Target, a VRR-NUC domain-containing protein from Bacteroidota: MNWKQAINEARARYMTEHYQACKDFGVPAKRYSDRTANALTACILDFLKYSGCYANRINTTGMPRNINGRTVWTKSTTNKGTADIDSIINGKPVKIEIKIGADKMSEAQHRERARIEAAGGIYLVVKDMQSFYDWFVNYAAKCGYFD

Starting binder, a 94-residue minibinder: MKLKKLYNESFYKKYEKEAKKFLKELKDDKEFVEFVKELEKILDKYLSTDDEDEAYELENKIEKKFLKYADKVNNPAVIIYIYDFWKVEYLDED

Computed backbone of the complex, before any changes:
């Protein structure tokens, strides 16, 4: 399934479960992009929330915003960085590291992966939303009815 | 691109005039005035923050408050107009 469709289907299901107005009048589709680290982070956070998973973002990055036809810039205290997401998916801790383009894992990130995996968690490096969605579906199918 | 607006354009056009009428009638409603005041505070902070995590949380807070209020009024014209005004679909990254 295309990842934009997947997020919007999860969103529609979530909104109709939580809001009577959405049940009665439908759920407008939300526009998503995965071209920047912040945009990809928002995709993953929304998808996990709408799928009933716990997820928190732990990094900041500046992004342009458009409200009522007006562009608003949030200030960045660092350059374009990677974003971390801490999540629980099907009862298992999953650390999600977002890397856009040719970014490589640092030595500190390699050590963190080793710590997380040694503790029984999952460490993911995600570069686009389609690959995250494909992993998510395969993970759920592979684990079946989790322990 | 504003795919949500384009996809639902005929639906929004159907109720836009009615939504403006309802907003005029609600201007003196205490509950509506308080709702608008709360959204304006959140929006002011959203527009002034340079913290991306705070911006994301404020977007979610705006959506939650809007959807809770939309449930109370349950009127398609008002819901669509307020939703278009406050919802992040106007945040176009293109």
């Amino acid at each position: 399934m295309n990842w934009k469709q997947a997020i919007n289907e999860a969103r529609a299901r979530y909104m109709t479960e939580h809001y009577q107005a959405c049940k009665d009048f439908g759920v407008p589709a939300k526009r998503y992009s995965d071209r920047t680290a912040n945009a990809l982070t928002a995709c993953i956070l929304d998808f996990l929330k709408y799928s009933g998973c716990y997820a928190n973002r732990i990094n900041t990055t500046g992004m342009p915003r458009n409200i009522n036809g007006r562009t608003v810039w949030t200030k960045s205290t660092t350059n374009k960085g990677t974003a971390d997401i801490d999540s629980i998916i099907n009862g298992k801790p999953v650390k999600i590291e977002i890397k856009i383009g040719a970014d490589k894992m640092s030595e500190a990130q390699h050590r963190e992966r080793a710590r997380i995996e040694a503790a029984g968690g999952i460490y993911l490096v995600v570069k686009d939303m389609q690959s995250f969605y494909d992993w998510f579906v395969n993970y759920a199918a592979k684990c079946g009815y989790f322990d | 691109m504003k795919l949500k607006k384009l996809y639902n354009e005929s639906f929004y056009k159907k109720y836009e005039k009615e939504a403006k009428k309802f907003l005029k009638e609600l201007k003196d409603d205490k509950e509506f005035v308080e709702f608008v005041k709360e959204l304006e505070k959140i929006l002011d902070k959203y527009l002034s923050t340079d913290d991306e995590d705070e911006a994301y949380e404020l977007e979610n807070k705006i959506e939650k408050k809007f959807l809770k209020y939309a449930d109370k009024v349950n009127n398609p014209a008002v819901i669509i107009y307020i939703y278009d005004f406050w919802k992040v679909e106007y945040l176009d990254e293109d």

The site spans a helical face of the target (Arg11, Met15, Ala42, Leu45, Asp46), the stretch from Tyr19 to Arg31, and Asn38 and Arg57. Every structure and binding outcome here is computed by a predictive model rather than measured. Each design alters the running best, initially the starting binder, and changed residues are always the binder's.

Does p.Glu52Asp/p.Leu67Ala weaken or strengthen the binder's predicted grip?

Result: It weakens it. In helix 3, Glu52 lies against target Asn38, Thr60, Thr61 and Met63, and Leu67 against Met15 and Tyr19. The variant cannot be placed reliably. Alanine probably leaves hydrophobic surface uncovered, but either shortening could matter.

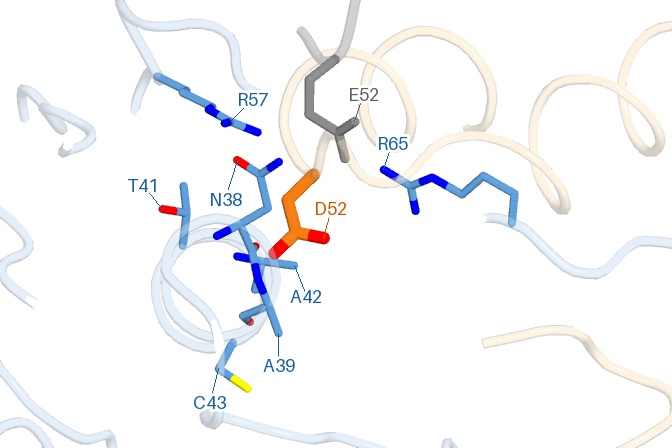
p.Glu52Asp on the earlier pose near Asn38 and Arg57, with the old side chain gray, the new one orange and target residues blue. Throughout, dashed lines are the polar contacts of just the one model drawn; the text counts only contacts that most of the models share.

In what direction, if any, does p.Tyr46Phe/p.Glu52Met/p.Tyr56Ser move modelled binding?

Result: Downward, with no dependable pose. Tyr46 in helix 2, beside target Arg65 and Ile67, loses its hydroxyl, and position 52 its charge. Tyr56 in helix 3 covers target Ala42 and Leu45 and hydrogen-bonds to Asp46. Serine is likely too short for that, though no change is isolated.

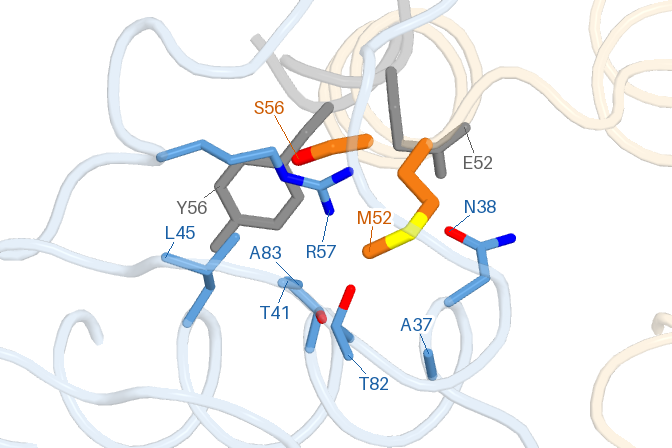
p.Glu52Met/p.Tyr56Ser near target Asn38, Leu45 and Arg57.

Does p.Lys64Glu/p.Lys87Gln compromise predicted binding relative to the running best?

Result: No, it improves it, and both changes carry forward. Position 64 in helix 3 only grazes target Tyr19 before and after, while position 87 in helix 4 has no lasting partner. The pose shifts. Less positive charge may suit a site rich in arginine and lysine, but these contacts do not explain the gain.

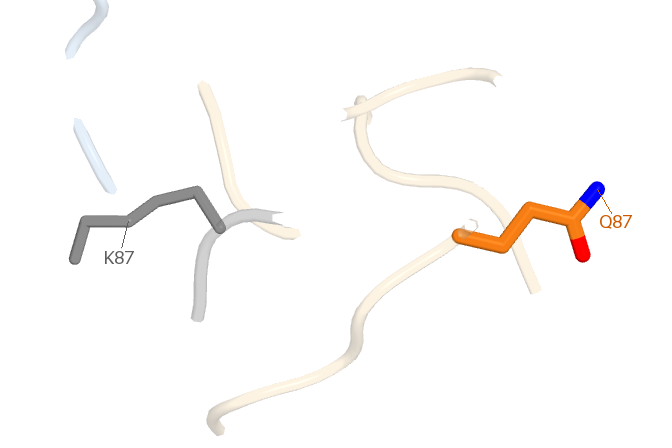
p.Lys87Gln, with the old binder on the new pose and no target residue close enough to draw.

Which way does p.Lys68Glu shift predicted affinity?

Result: Neither way, and it is not kept. Lysine and glutamate at this helix 3 position both just brush target Tyr19, so their charge seems unimportant. The pose moves, bringing binder Phe11 against target Gly26 without evident benefit.

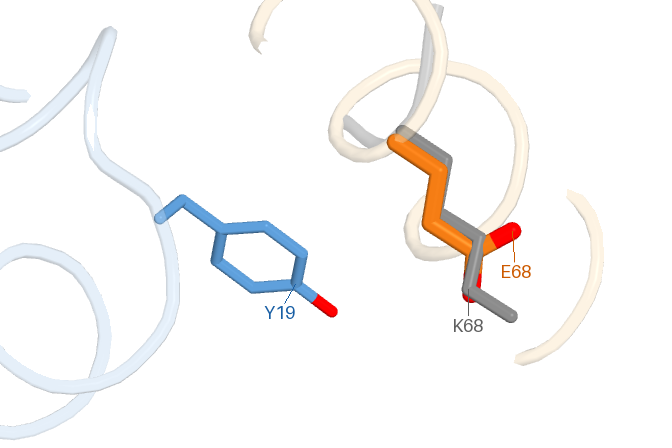
p.Lys68Glu beside target Tyr19.

Does p.Glu52Lys/p.Tyr56Ala/p.Leu91Met do anything to modelled binding?

Result: Yes, it greatly weakens it, leaving the pose uncertain. Glu52 now hydrogen-bonds to target Asn38 and forms a salt bridge with Arg57, which lysine would probably repel. Alanine also removes the Tyr56 ring from target Ala42 and Leu45. Both are likelier causes than loop residue Leu91, which has no stable contact.

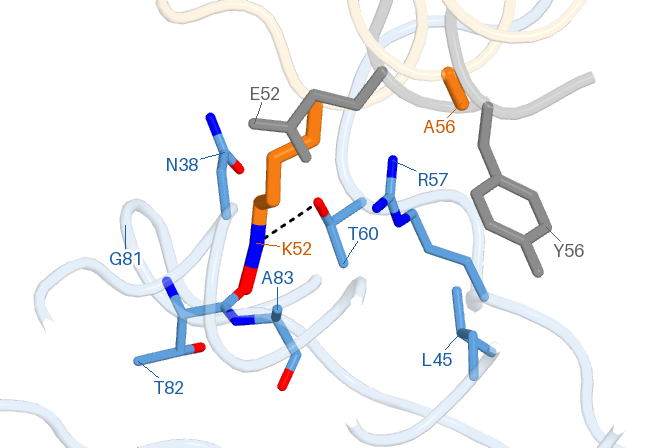
p.Glu52Lys/p.Tyr56Ala near target Asn38, Leu45 and Arg57.

Is the predicted grip weaker or stronger with p.Asn8His?

Result: Essentially unchanged, so Asn8 stays. This loop residue meets target Ala29 and shares a backbone hydrogen bond with it; histidine does neither. As the pose shifts, binder Asp53, Leu67 and Ala77 reach target Thr60, Cys22 and Phe25, respectively, perhaps compensating.

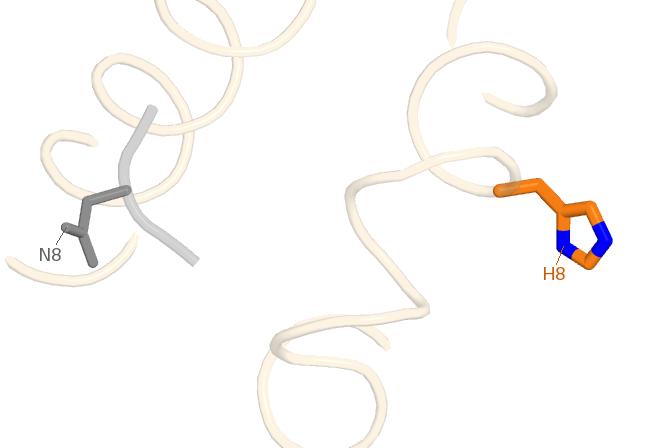
p.Asn8His, with the old binder on the new pose and no target residue within drawing range.

Where, if anywhere, does p.Phe11Ile/p.Glu63Arg/p.Asp94Phe move predicted binding?

Result: Downward, and the variant's placement is unreliable. Phe11 in helix 1 rests on target Val27 and Pro28. Glu63 in helix 3 pairs with target Arg11, and terminal Asp94 with Arg35. Neither replacement can keep its salt bridge, and Arg63 plausibly repels Arg11, but the effects cannot be separated.

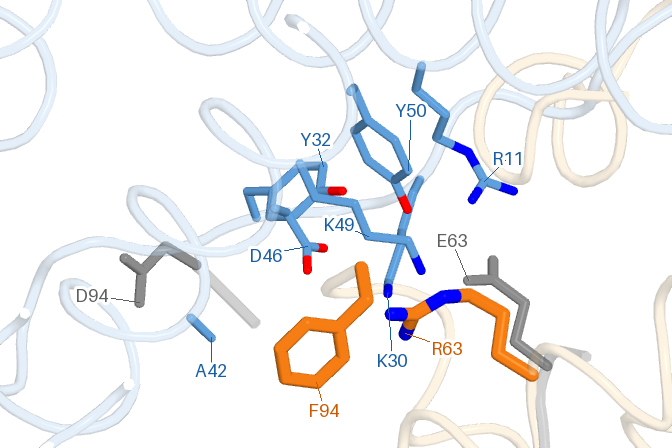
p.Glu63Arg/p.Asp94Phe on the earlier pose, near target Arg11, Lys30 and Tyr32.

Does p.Glu52Asp/p.Lys68Ser/p.Asp94Glu compromise modelled binding?

Result: No, it about matches the running best, which stays. Asp52 keeps the hydrogen bond to target Asn38 but loses the Arg57 salt bridge. Ser68 still skims target Tyr19, and Glu94 lets go of Arg35. Both bridges appear dispensable, which casts suspicion on p.Leu67Ala in the first design.

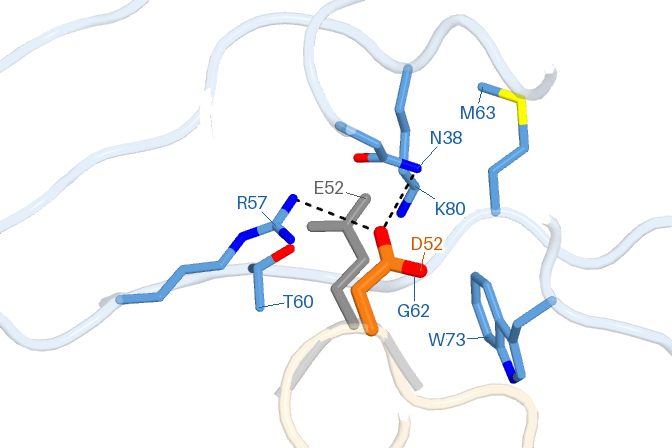
p.Glu52Asp near target Asn38 and Arg57, with the old binder on the new pose.

In which direction does p.Tyr56Ala/p.Leu91Val shift expected affinity?

Result: Downward, without a trustworthy pose. Alanine can neither cover target Ala42 and Leu45 nor hydrogen-bond to Asp46. Since Leu91 has no regular partner, losing the tyrosine is the probable cause.

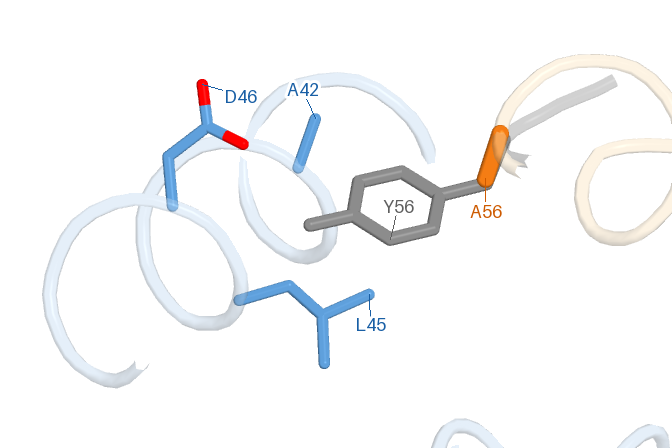
p.Tyr56Ala on the earlier pose, facing target Ala42, Leu45 and Asp46.

Does p.Leu67Ser/p.Asn74Ala/p.Asp92Asn affect predicted binding at all?

Result: Yes, it weakens it sharply, and no credible pose emerges. Small, polar serine likely suits target Met15 and Tyr19 poorly. Alanine also removes the side chain of loop residue Asn74, which hydrogen-bonds to target Asp24. Asp92 has no persistent contact to lose.

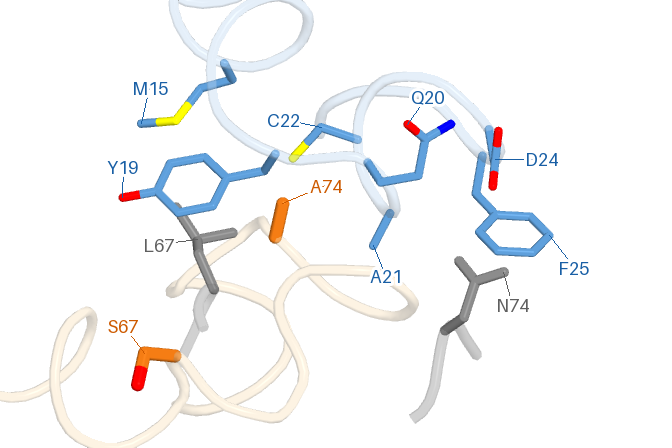
p.Leu67Ser/p.Asn74Ala on the earlier pose, near target Met15, Tyr19 and Asp24.

Does p.Asp53Asn loosen or tighten the modelled grip?

Result: It tightens it greatly, giving a new running best. Asp53 in helix 3 hardly reaches target Arg57 and Asn59, whereas asparagine settles against Arg57. The pose shifts, bringing binder Tyr7 to target Ala29 and Arg31, and binder Asn8 to Pro28. A neutral amide may be easier to bury here than a poorly paired charge.

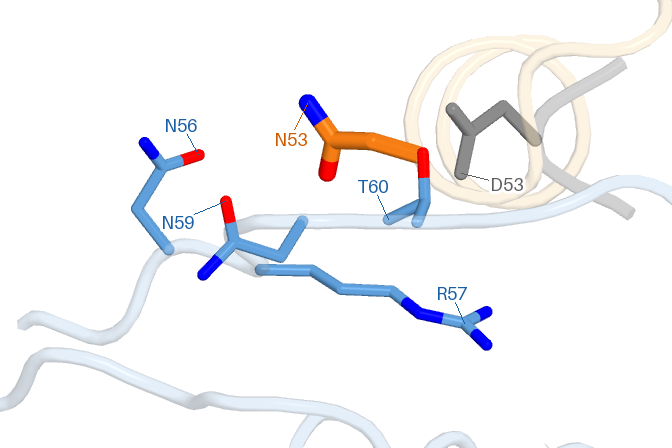
p.Asp53Asn beside target Arg57 and Asn59.

In what direction, if any, does p.Ala77Leu move predicted binding?

Result: Downward. Ala77 in helix 4 touches target Phe25, but leucine does not. The pose moves and the new Tyr7 and Asn8 contacts vanish, suggesting that the larger side chain does not fit.

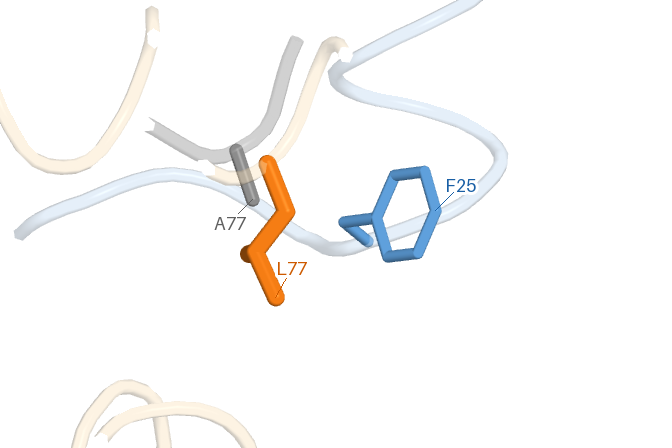
p.Ala77Leu near target Phe25.

Does p.Glu52Pro/p.Ile80Lys/p.Leu91Asn compromise expected binding?

Result: Yes, severely. Glu52 in the running best engages target Arg57, Thr60, Met63 and Arg65; proline meets only Asn38. Ile80 in helix 4 nestles against target Ala21, Cys22 and Pro28, a nonpolar patch that lysine abandons, probably because of its charge. Position 91 stays unengaged. The shifted pose gains a hydrogen bond from binder Asn53 to target Arg57, evidently too little to compensate.

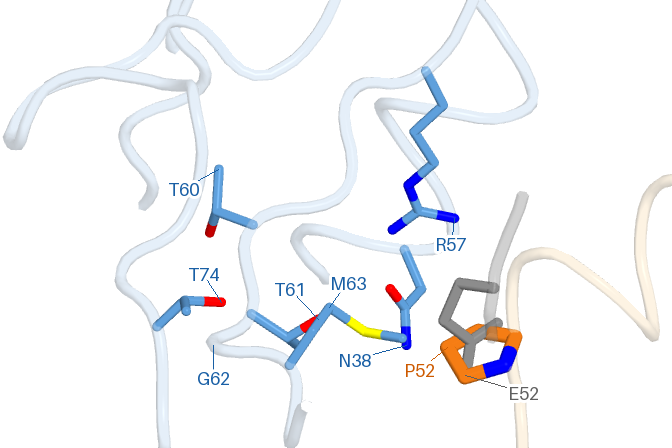
p.Glu52Pro near target Asn38, Arg57, Thr60 and Met63.

Which way does p.Phe11Asp shift modelled affinity?

Result: Steeply downward. The Phe11 ring lies on target Pro28, while aspartate finds no lasting partner. The pose shifts and binder Tyr7 and Asn8 lose contacts, although binder Asp92 gains a salt bridge with target Arg31. This lone change suggests that Pro28 needs a hydrophobic neighbor.

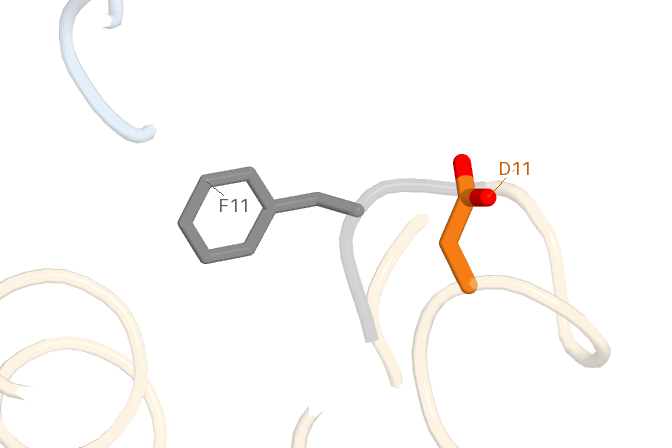
p.Phe11Asp, with the old binder on the new pose and no target residue near enough to show.

Does p.Val33Ile/p.Leu67Phe/p.Leu91Asn do anything to predicted binding?

Result: Yes, it strengthens it, and all these changes carry forward. Phe67 keeps leucine's contacts with target Met15 and Tyr19 and extends to Cys22 and Pro28. Positions 33 and 91 remain unengaged, so fuller hydrophobic packing is a plausible but unproven cause. The pose shifts: binder Tyr7 and Asn8 give up contacts, while binder Leu6 forms a backbone hydrogen bond with target Arg31 and Lys5 approaches it despite their like charges.

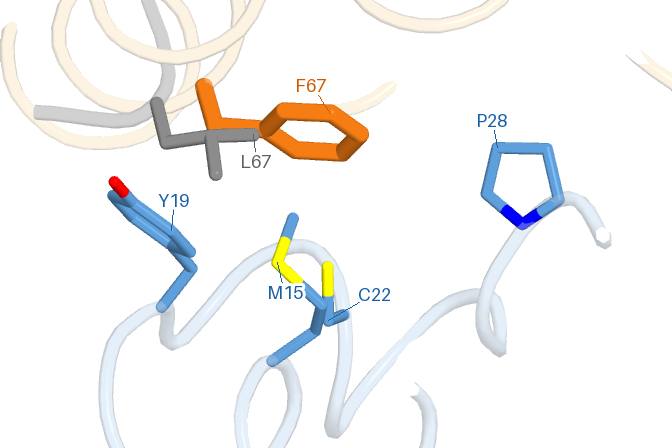
p.Leu67Phe among target Met15, Tyr19, Cys22 and Pro28.

Does p.Leu47Glu/p.Glu52Pro weaken or strengthen the expected grip?

Result: It weakens it. Position 47 in helix 2 has no stable target contact either way. Pro52 still touches target Asn38 but loses glutamate's hydrogen bond, and may strain helix 3. The pose shifts, separating binder Lys5 and Leu6 from target Arg31.

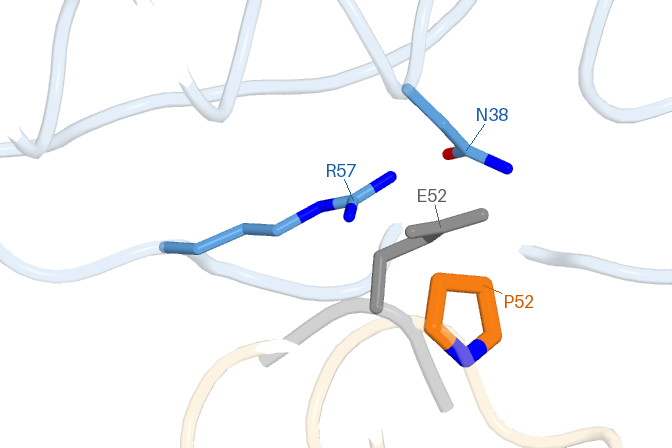
p.Glu52Pro near target Asn38 and Arg57, with the old binder on the new pose.

Where, if anywhere, does p.Phe32Thr/p.Ala70Leu move modelled binding?

Result: Far downward. Leu70 in helix 3 presses on target Ala21 and Phe25, where alanine only grazes Ala21, yet the pose shifts and binder Asn8 loses its backbone bond to target Ala29. Neither residue at position 32 holds a target contact. Threonine may loosen the binder's own core, or leucine may crowd the interface.

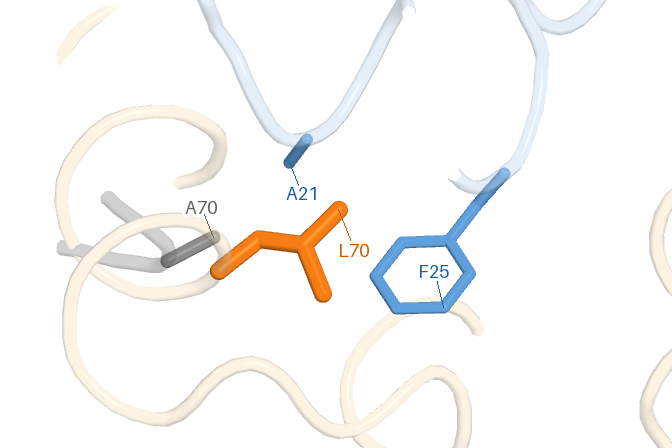
p.Ala70Leu beside target Ala21 and Phe25.

Does p.Glu52Pro/p.Ala70Leu compromise predicted binding?

Result: Yes. Pro52 again forfeits the hydrogen bond to target Asn38, and Leu70 again reaches Ala21 and Phe25. Binder Lys5 leaves target Arg31, and binder Glu64 loses the salt bridge it has with target Lys49 in the running best. Either change could be responsible.

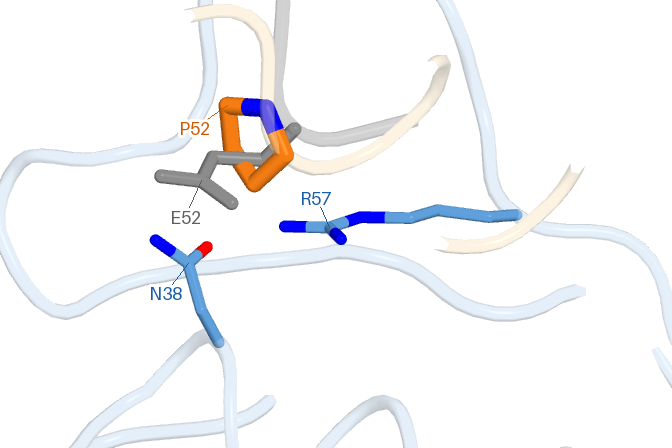
p.Glu52Pro near target Asn38 and Arg57.

The best design overall carries p.Val33Ile/p.Asp53Asn/p.Lys64Glu/p.Leu67Phe/p.Lys87Gln/p.Leu91Asn. It is predicted to bind far better than the start, with a confidently modelled interface.

Final binder: MKLKKLYNESFYKKYEKEAKKFLKELKDDKEFIEFVKELEKILDKYLSTDDENEAYELENKIEEKFFKYADKVNNPAVIIYIYDFWQVEYNDED

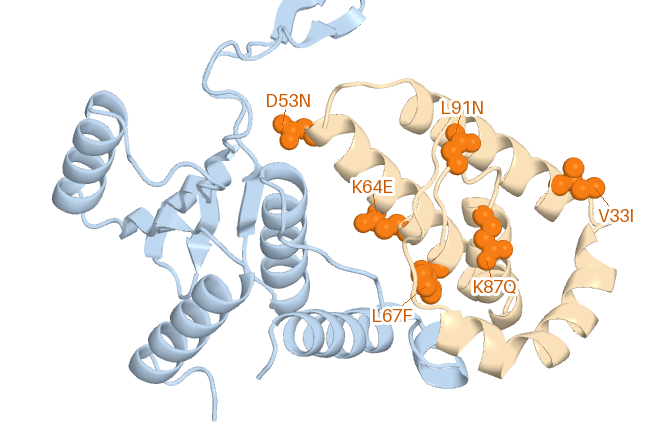
The final complex, with the target pale blue, the binder pale orange and side chains that differ from the start as orange spheres.

Against this target, the predictions favor hydrophobic coverage flanked by well-placed polar groups. Binder Phe11 covers target Phe25 through Pro28, Phe67 fills the patch around Met15, Tyr19, Cys22 and Pro28, and Tyr56 spans Ala42 and Leu45 while bonding to Asp46. At binder position 53 they favor asparagine over aspartate, beside target Arg57, and at 52 glutamate or aspartate bonded to Asn38. The final model also pairs binder Glu63 and Glu64 with target Arg11 and Lys49, and its N-terminal loop makes backbone bonds to Ala29 and Arg31.

Single changes argue against aspartate at binder position 11 and leucine at 77. Combined changes argue, less firmly, against small side chains at 56 and 67, proline or lysine at 52, arginine at 63, leucine at 70 and lysine at 80.